Q: The target is an LprI family lysozyme inhibitor protein from Sphingomonas, with this sequence: MIWLALFLAQADGVERTKEDEAFCSSDKSGQPYRFCMADREHARAERQLVVAFARARRAAVEQKRRIDAFRRSTGDVTLLGNPMLVLETSQRVWERSFRADCHLLGLASATGNAGTEGVTASLKCEVDRIQQRVQFLEQAF

The starting binder is a nanobody, numbered sequentially along its chain: DVQLQASGGGSVQAGGSLRLSCVASQNISIFNRLGWYRQVPGSQRERVALIVLGSTLYAGSVEGRFTISRDNAKNSIYLQMNNLKPEDSAVYYCRAEGLDAYWGQGTQVTVSS

A model of the two together, with the target as the first chain:
Amino acid sequence: MIWLALFLAQADGVERTKEDEAFCSSDKSGQPYRFCMADREHARAERQLVVAFARARRAAVEQKRRIDAFRRSTGDVTLLGNPMLVLETSQRVWERSFRADCHLLGLASATGNAGTEGVTASLKCEVDRIQQRVQFLEQAF
Amino acid sequence: DVQLQASGGGSVQAGGSLRLSCVASQNISIFNRLGWYRQVPGSQRERVALIVLGSTLYAGSVEGRFTISRDNAKNSIYLQMNNLKPEDSAVYYCRAEGLDAYWGQGTQVTVSS
């Protein structure tokens, strides 16, 4: 089971990489190519995040309904929070964190008068953080 | 809170030019990234051009035809679009990123054959 899932994920990754290479057909040794490749991976990660957050939001709505029903049936007012509000706050705090970190990494990776290596580093930093967030959102509910 | 107002879209024949403008309600010098994105109905939003860390970067499909620029005194971001093609038809959105990110409302660009 785990091996089949990992194999299918790897096969999908190879397919997406080949599609990106075809789309980013300029000089493969140059900065425009590296930027194009990083941007496509980042755009894909952002789309995955949109999907993961939408699913988490639906789960948070359902959890709020369960909390409200429990409060009504027991009269218990000790239950905390609005899971939708907490989810939105968690997302905003996370977004600020990775933007700050990845901006810092971009500055640390920039050399001389050109920031293209810094830009690529920043985008890859964001891809990593977004993929970790997607995994968290999928597992939290 | 920062508001972005995008304008300058319209209809043009293939080969034509348009200049998009995005005016911010606050000083844009505080943002780490400024960019233009576009979206075709039914598809996800794609990056077109960025200003980041003193550099300008472009999607391969627009490189050489589009130029992103900024004017800090006017709190404005621009996208000069030359040699437009039908595949450039989309809603164009400006974006400003610092600690938080803000989007403009979008401006329609339609390029006819």
């Amino acid at each position: 089971m785990i091996w089949l899932a990992l194999f299918l994920a790897q096969a999908d990754g190879v397919e997406r990489t080949k599609e990106d290479e075809a789309f980013c057909s300029s000089d493969k040794s140059g900065q425009p190519y590296r930027f194009c490749m990083a941007d496509r991976e980042h755009a894909r990660a952002e789309r995955q995040l949109v999907v993961a957050f939408a699913r988490a939001r639906r789960a948070a709505v359902e959890q709020k309904r369960r909390i409200d029903a429990f409060r009504r049936s027991t009269g218990d007012v000790t239950l905390l929070g609005n899971p939708m509000l907490v989810l939105e706050t968690s997302q905003r705090v996370w977004e600020r964190s990775f933007r700050a970190d990845c901006h810092l990494l971009g500055l640390a990776s920039a050399t001389g008068n050109a920031g293209t290596e810094g830009v690529t580093a920043s985008l890859k930093c964001e891809v990593d953080r977004i993929q970790q967030r997607v995994q968290f959102l999928e597992q939290a509910f | 809170d920062v508001q972005l107002q995008a304008s300058g879209g319209g209809s043009v024949q293939a080969g034509g030019s348009l200049r998009l403008s995005c005016v911010a309600s606050q000083n844009i010098s505080i943002f780490n990234r400024l960019g233009w994105y576009r979206q075709v109905p039914g598809s996800q939003r794609e990056r077109v051009a960025l200003i980041v860390l003193g550099s300008t970067l472009y999607a391969g499909s627009v490189e050489g035809r589009f130029t992103i620029s900024r004017d800090n005194a006017k709190n404005s971001i621009y996208l000069q679009m030359n040699n437009l093609k039908p595949e450039d038809s989309a809603v164009y959105y400006c974006r400003a990123e610092g600690l938080d990110a803000y989007w403009g409302q979008g401006t329609q660009v339609t390029v006819s054959s």

A: Every structure and binding effect described here is a computational prediction, not a measurement.

Q: Would N32Y, R33S and L53V together strengthen the binder's predicted grip?

A: No, they weaken it greatly. In the starting binder, CDR1's Asn32 hydrogen-bonds to target His103 and Arg33 forms a salt bridge with target Glu126, while CDR2's Leu53 rests on target Gly106, Leu107 and Gly118. The variant has no reliable pose, and the blame cannot be divided.

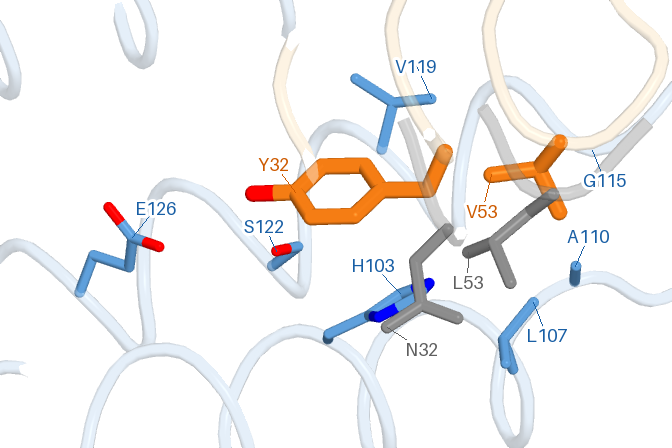
L53V and N32Y near target His103, Leu107 and Val119, with old side chains gray, new ones orange and target residues blue. Only one of the repeated predictions is pictured each time, with dashes for its possible hydrogen bonds; the text goes by what most predictions agree on, which may be fewer bonds.

Q: Does L53F alone make the starting design a weaker binder in the model?

A: No, a stronger predicted one, and it becomes the incumbent. The ring keeps leucine's contacts and adds target His103, Ala110 and Val119, probably covering this largely nonpolar patch more fully. Elsewhere, binder Glu97 gains a salt bridge with target Arg99, while binder Ser55 loses a hydrogen bond to the backbone of target Gly115.

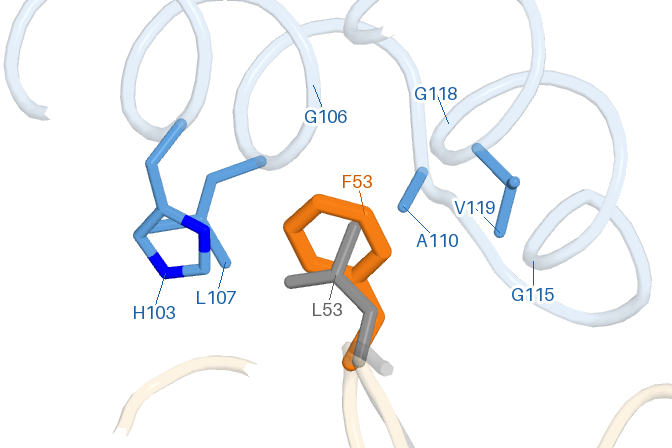
L53F with target His103, Leu107, Ala110 and Val119.

Q: Is predicted binding enhanced by adding L50H and V52F, both in CDR2?

A: Yes, enhanced, and both are carried forward. Binder position 50 trades packing on target Phe35 for a hydrogen bond to target Asp39, while position 52 moves from target Val119 to Ser122 and Leu123. The pose shifts, costing binder Phe53 and Arg33 some contacts. A polar partner for the acid and a larger nonpolar surface could both help.

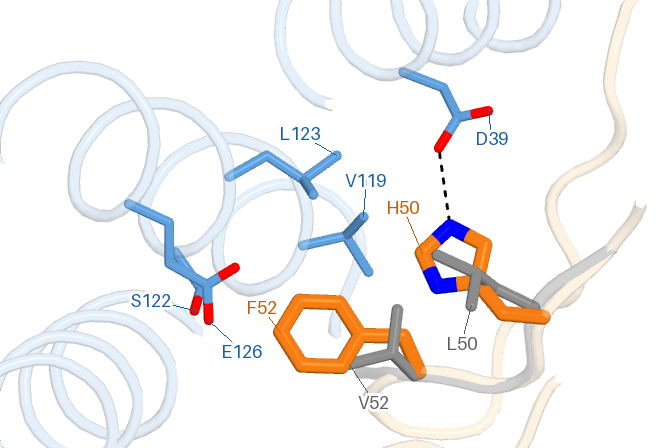
V52F and L50H with target Asp39, Ser122 and Leu123, the old binder overlaid on the new pose.

Q: Are R33Y, E97D and D100E tolerated without loss of predicted affinity?

A: No, predicted affinity falls, so the incumbent stays. The binder adopts a different pose. Its Tyr33 lies on target Val50, the salt bridge to Glu126 gone. In CDR3, Asp97 leaves target Arg99, and Glu100 loses the aspartate's salt bridges to target Arg92 and Arg96. Both acids keep their charge, so side-chain length may matter, though losing Arg33 could also explain the result.

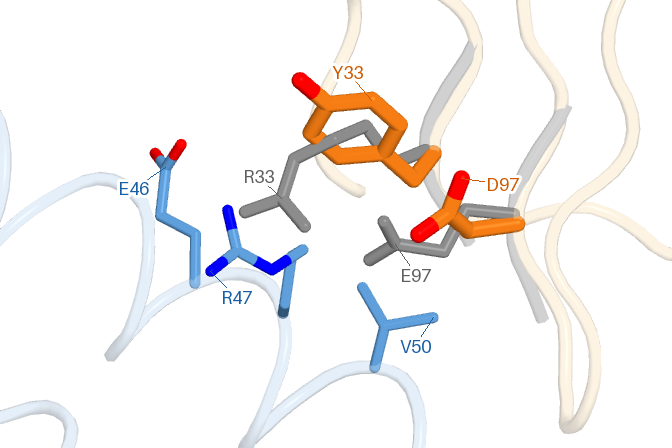
R33Y and E97D with target Glu46, Arg47 and Val50, the old binder overlaid on the new pose.

Q: Consider G98Q in CDR3. Does it raise, lower or preserve predicted binding?

A: It roughly preserves it, and is not kept. Glycine and glutamine both only graze target Arg99, so the added side chain seems to find little to do.

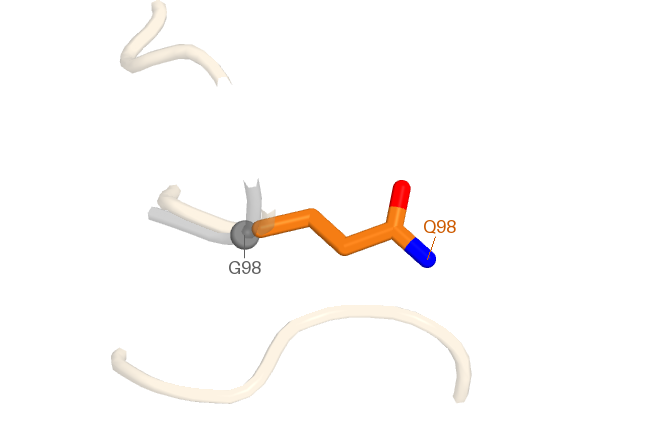
G98Q, with no target residue near enough to be drawn.

Q: Would N32W with A101K tighten the modelled grip?

A: No, it loosens it sharply. Binder Trp32 spreads over target Arg99, Ala100 and His103 but lacks asparagine's hydrogen bond. In CDR3, where alanine merely brushed target Arg99, Lys101 brings a positive charge close to it. The pose shifts and binder His50 loses its bond to target Asp39. Bulk, repulsion or both may be responsible.

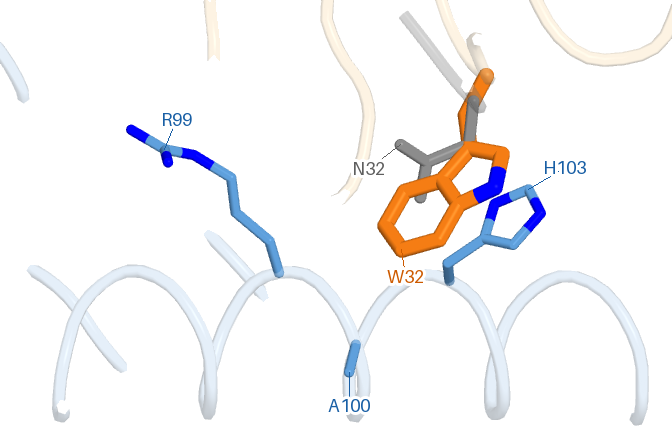
N32W with target Arg99, Ala100 and His103.

Q: Does D100N weaken the incumbent's predicted binding?

A: Yes, it is predicted to be far weaker, with no dependable pose. Asparagine is nearly aspartate's shape but neutral, so it cannot form the salt bridges with target Arg92 and Arg96. This single mutation suggests the negative charge helps anchor CDR3.

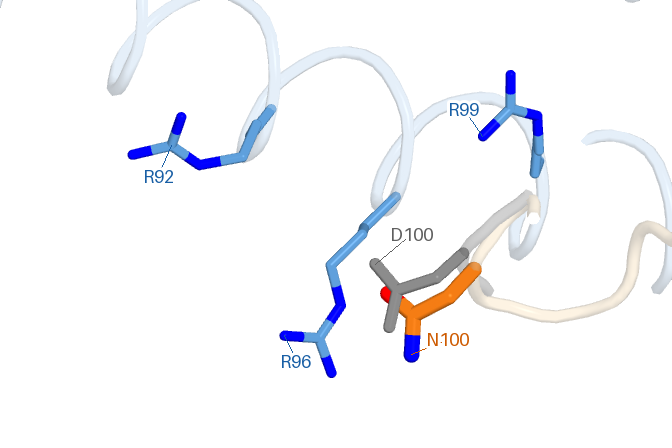
D100N with target Arg92, Arg96 and Arg99.

Q: Is computed binding enhanced by N32Y with S55A?

A: No, it is greatly diminished, and the model cannot place the binder with confidence. Binder Asn32 had bonded to target His103, and CDR2's Ser55 lay against target Phe35. This is the third failure with an aromatic at position 32, which hints at too much bulk, but each involved other mutations.

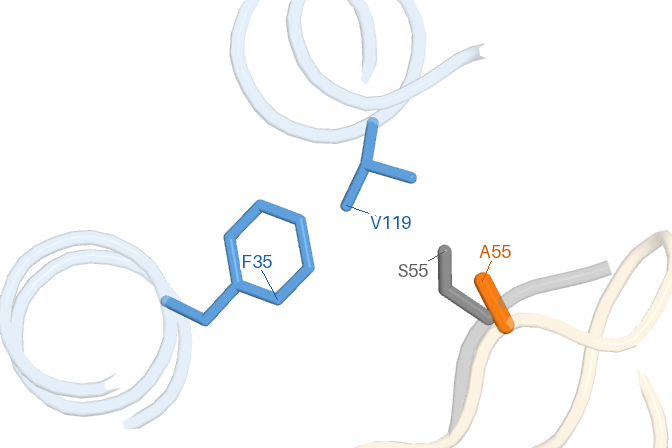
S55A with target Phe35 and Val119, the variant overlaid on the earlier pose.

Q: Can the binder take N32S, S55I and L57G without losing predicted affinity?

A: Yes, and predicted affinity even improves, making this the incumbent. Binder Ile55 packs on target Phe35, Thr116 and Val119, where serine reached only Phe35. Nearby in CDR2, Gly57 gives up most of leucine's contact with target Phe35, Asp39 and Val119, and Ser32 lets go of target His103.

Binder Arg47 and His50 engage target Asp39 further and binder Gln44 reaches target Val50, though binder Phe53 leaves target Gly106 and Leu107. Isoleucine may take over the nonpolar patch while glycine frees room around Asp39, but no mutation can claim the gain alone.

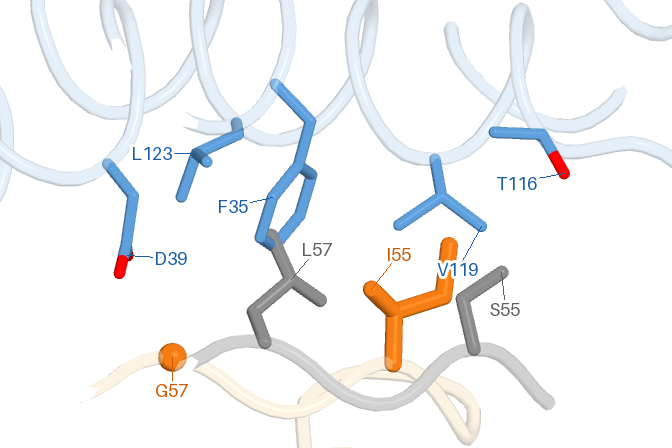
S55I and L57G with target Phe35, Asp39, Thr116 and Val119.

Q: Consider I55T, L99V and A101W. Do they raise, lower or preserve modelled binding?

A: They lower it, and the incumbent stands. The smaller, more polar binder Thr55 keeps only target Phe35. In CDR3, Val99 still packs on target Arg96 and adds Ala100, but loses leucine's backbone hydrogen bond to target Arg99. Binder Trp101 gains packing on target Glu95, Arg96 and Arg99, which apparently does not compensate.

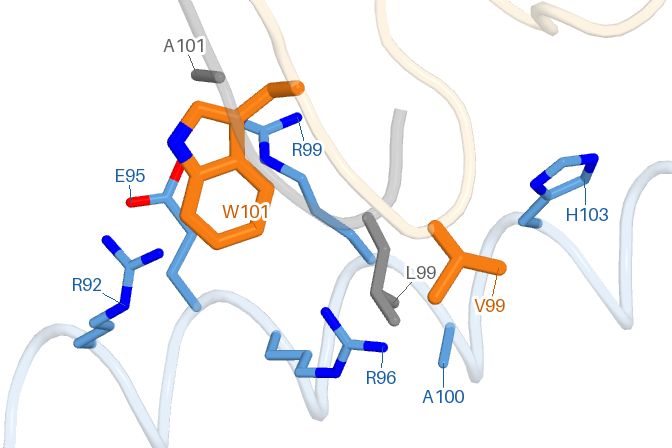
L99V and A101W with target Glu95, Arg96, Arg99 and Ala100.

Q: Would G98L with L99E strengthen the predicted hold on the target?

A: No, it weakens it severely. Binder Leu98 only skims target His103, and Glu99 makes no lasting contact where leucine held target Arg96 and Arg99. The pose shifts, and target Glu46 loses its hydrogen bond with binder Tyr37 and its salt bridge with binder Arg47. Nearby arginines seem no guarantee that a new acid finds a partner.

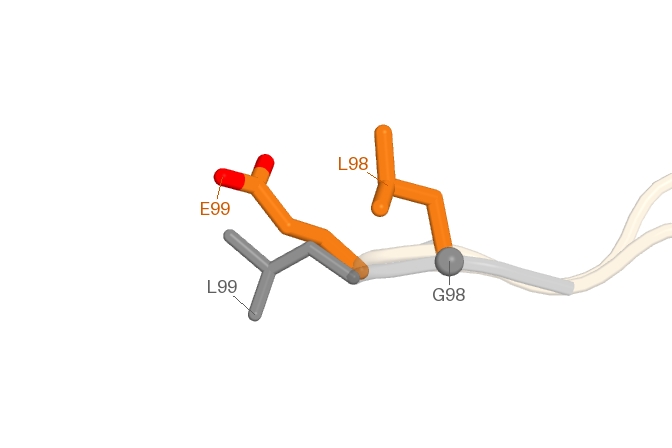
L99E and G98L, the old binder overlaid on the new pose, with no target residue near enough to be drawn.

Q: Does G57T make this a weaker binder in the prediction?

A: Yes, a much weaker predicted one. Threonine packs on target Phe35 and Asp39, which glycine hardly reached, and hydrogen-bonds to Asp39. Yet binder His50, Gln44 and Phe52 lose packing on target Asp39, Val50 and Glu126, respectively. Threonine may disturb this particular arrangement, although leucine served here in earlier incumbents, so the contacts explain the drop only partly.

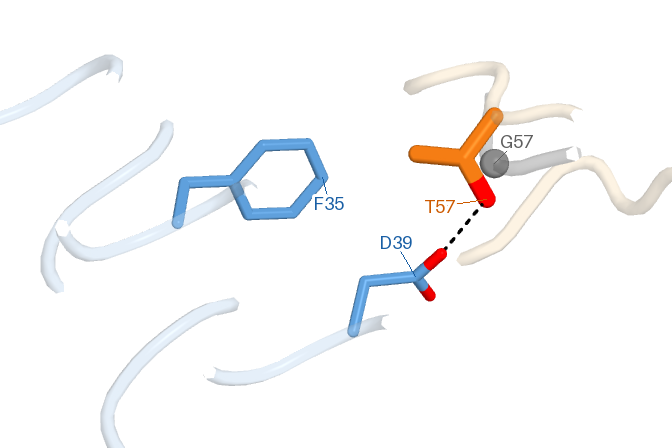
G57T with target Phe35 and Asp39.

Q: Is predicted binding enhanced by the F53S, E97S variant?

A: No, it is heavily diminished, and no trustworthy pose emerges. The serines remove the binder's ring from target His103 and Val119 and its salt bridge with target Arg99. Relieving the possible repulsion between binder Glu97 and target Glu126 does not appear to offset that.

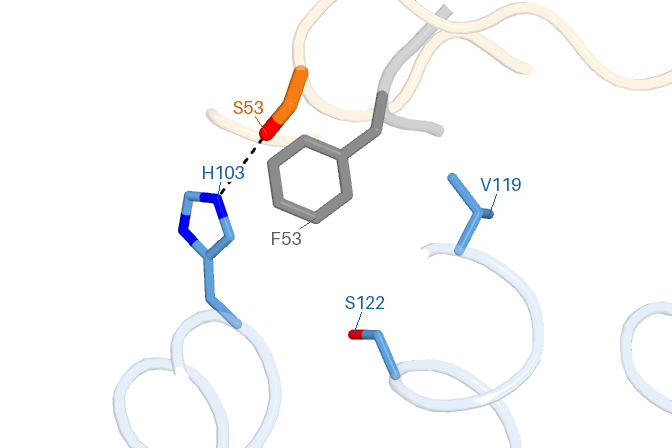
F53S with target His103, Val119 and Ser122.

Q: Are R33E, F53Y and L99S tolerated with predicted affinity intact?

A: No, much of the predicted affinity is lost, and the pose is uncertain. The binder's Glu33 reverses the charge that paired with target Glu126, Tyr53 adds a hydroxyl to the ring that lay on target His103 and Val119, and Ser99 removes the leucine that covered target Arg96. Any of these could hurt.

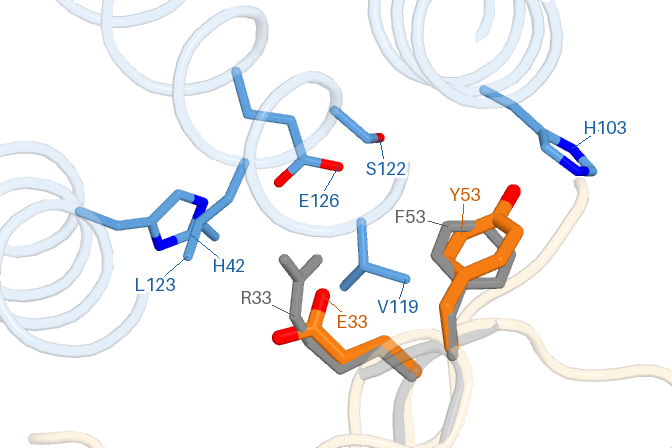
F53Y and R33E with target His103, Val119 and Glu126, the variant overlaid on the earlier pose.

Q: Consider F52H, F53N and G98Y. What happens to computed binding?

A: It drops steeply. Binder His52 keeps target Val119 and Leu123 but loses Ser122 and Glu126, and Asn53 scarcely reaches target His103 and Val119. Binder Tyr98 gains packing on target His103, and binder Arg95 a salt bridge with target Glu46. These seem a poor exchange for two large nonpolar rings.

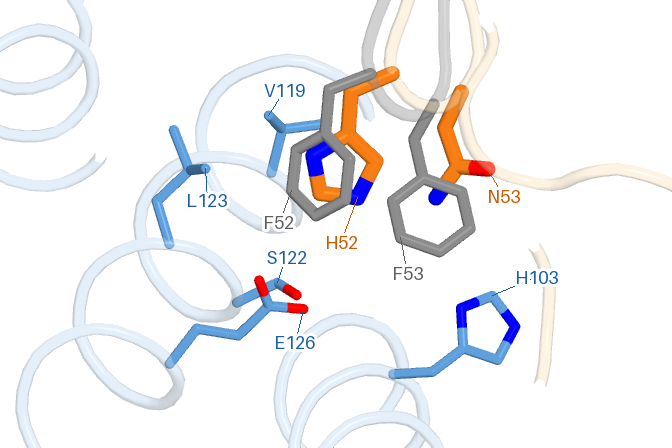
F52H and F53N with target His103, Val119, Leu123 and Glu126.

Q: Would F52G, R95Y and L99K strengthen the modelled grip?

A: No, they weaken it drastically, leaving no credible pose. Glycine strips away the binder ring that covered target Val119, Ser122, Leu123 and Glu126. In CDR3, Tyr95 removes a positive charge near target Arg99, but Lys99 introduces one where leucine lay on target Arg96. Lost packing and new repulsion are both plausible causes.

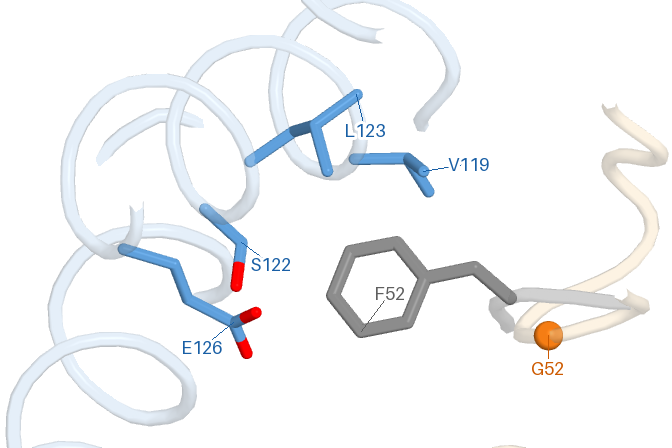
F52G with target Val119, Ser122, Leu123 and Glu126, the variant overlaid on the earlier pose.

Q: Does H50L, restoring the starting residue, weaken predicted binding?

A: Yes, by a large margin. Leucine returns to target Phe35 and cannot replace histidine's hydrogen bond to target Asp39. The pose shifts, and the binder's framework loses hydrogen bonds from Tyr37 to target Glu46 and from Arg47 to the backbone of target Asp39. This isolates His50, which appears to steady the surrounding polar network.

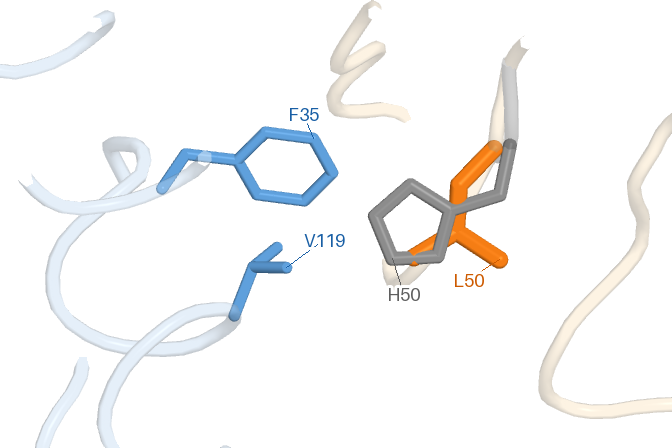
H50L with target Phe35 and Val119, the old binder overlaid on the new pose.

Q: Is predicted binding enhanced by R33E, F52W and D100N?

A: No, it is strongly diminished, with no settled pose. The binder gives up salt bridges to target Glu126 and Arg96 and enlarges the ring that lay on target Leu123. D100N was already damaging alone, so this says little about tryptophan.

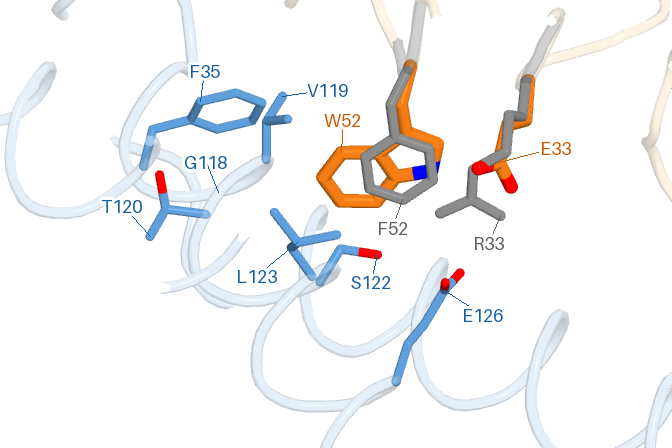
F52W and R33E with target Val119, Leu123 and Glu126, the variant overlaid on the earlier pose.

Q: Which design comes out best overall?

A: The one carrying N32S, L50H, V52F, L53F, S55I and L57G. It is predicted to bind far better than the start, with moderate confidence in its interface.

Its sequence is: DVQLQASGGGSVQAGGSLRLSCVASQNISIFSRLGWYRQVPGSQRERVAHIFFGITGYAGSVEGRFTISRDNAKNSIYLQMNNLKPEDSAVYYCRAEGLDAYWGQGTQVTVSS

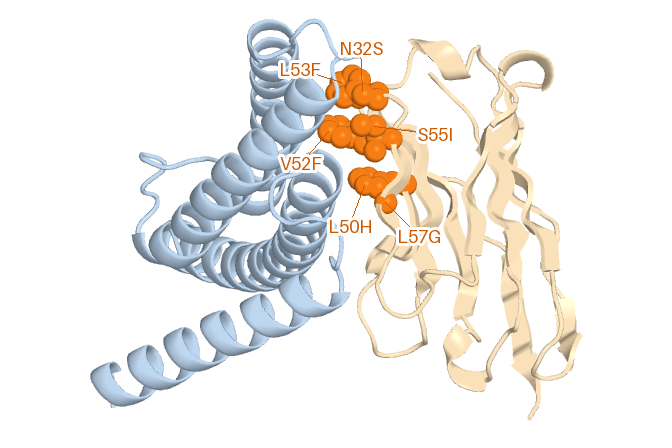
The final complex, with the target pale blue, the binder pale orange and side chains that differ from the start as orange spheres.

Q: What does this target want from a binder?

A: The predictions favor large nonpolar CDR2 side chains against its helices: Phe52 on target Val119, Ser122 and Leu123, Phe53 on target His103 and Val119, and Ile55 on target Phe35, Thr116 and Val119. Around target Asp39 and Glu46 they favor polar partners, namely binder His50 and framework Tyr37 and Arg47, with glycine at binder position 57.

They also favor opposite charges: binder Asp100 with target Arg96, binder Glu97 with target Arg99, and binder Arg33 with target Glu126. Binder Leu99 adds packing and a backbone hydrogen bond. Single mutations support His50, Phe53, Gly57 and Asp100, while the rest depend on combined variants or contacts alone.

The predictions argue against neutralizing binder Asp100, returning leucine to position 50 or putting threonine at 57. Less certainly, they disfavor aromatics at 32, smaller or more polar residues at 52 and 53, and lysines near the target's arginines. Extra contacts are no sure gain when existing ones are lost in exchange.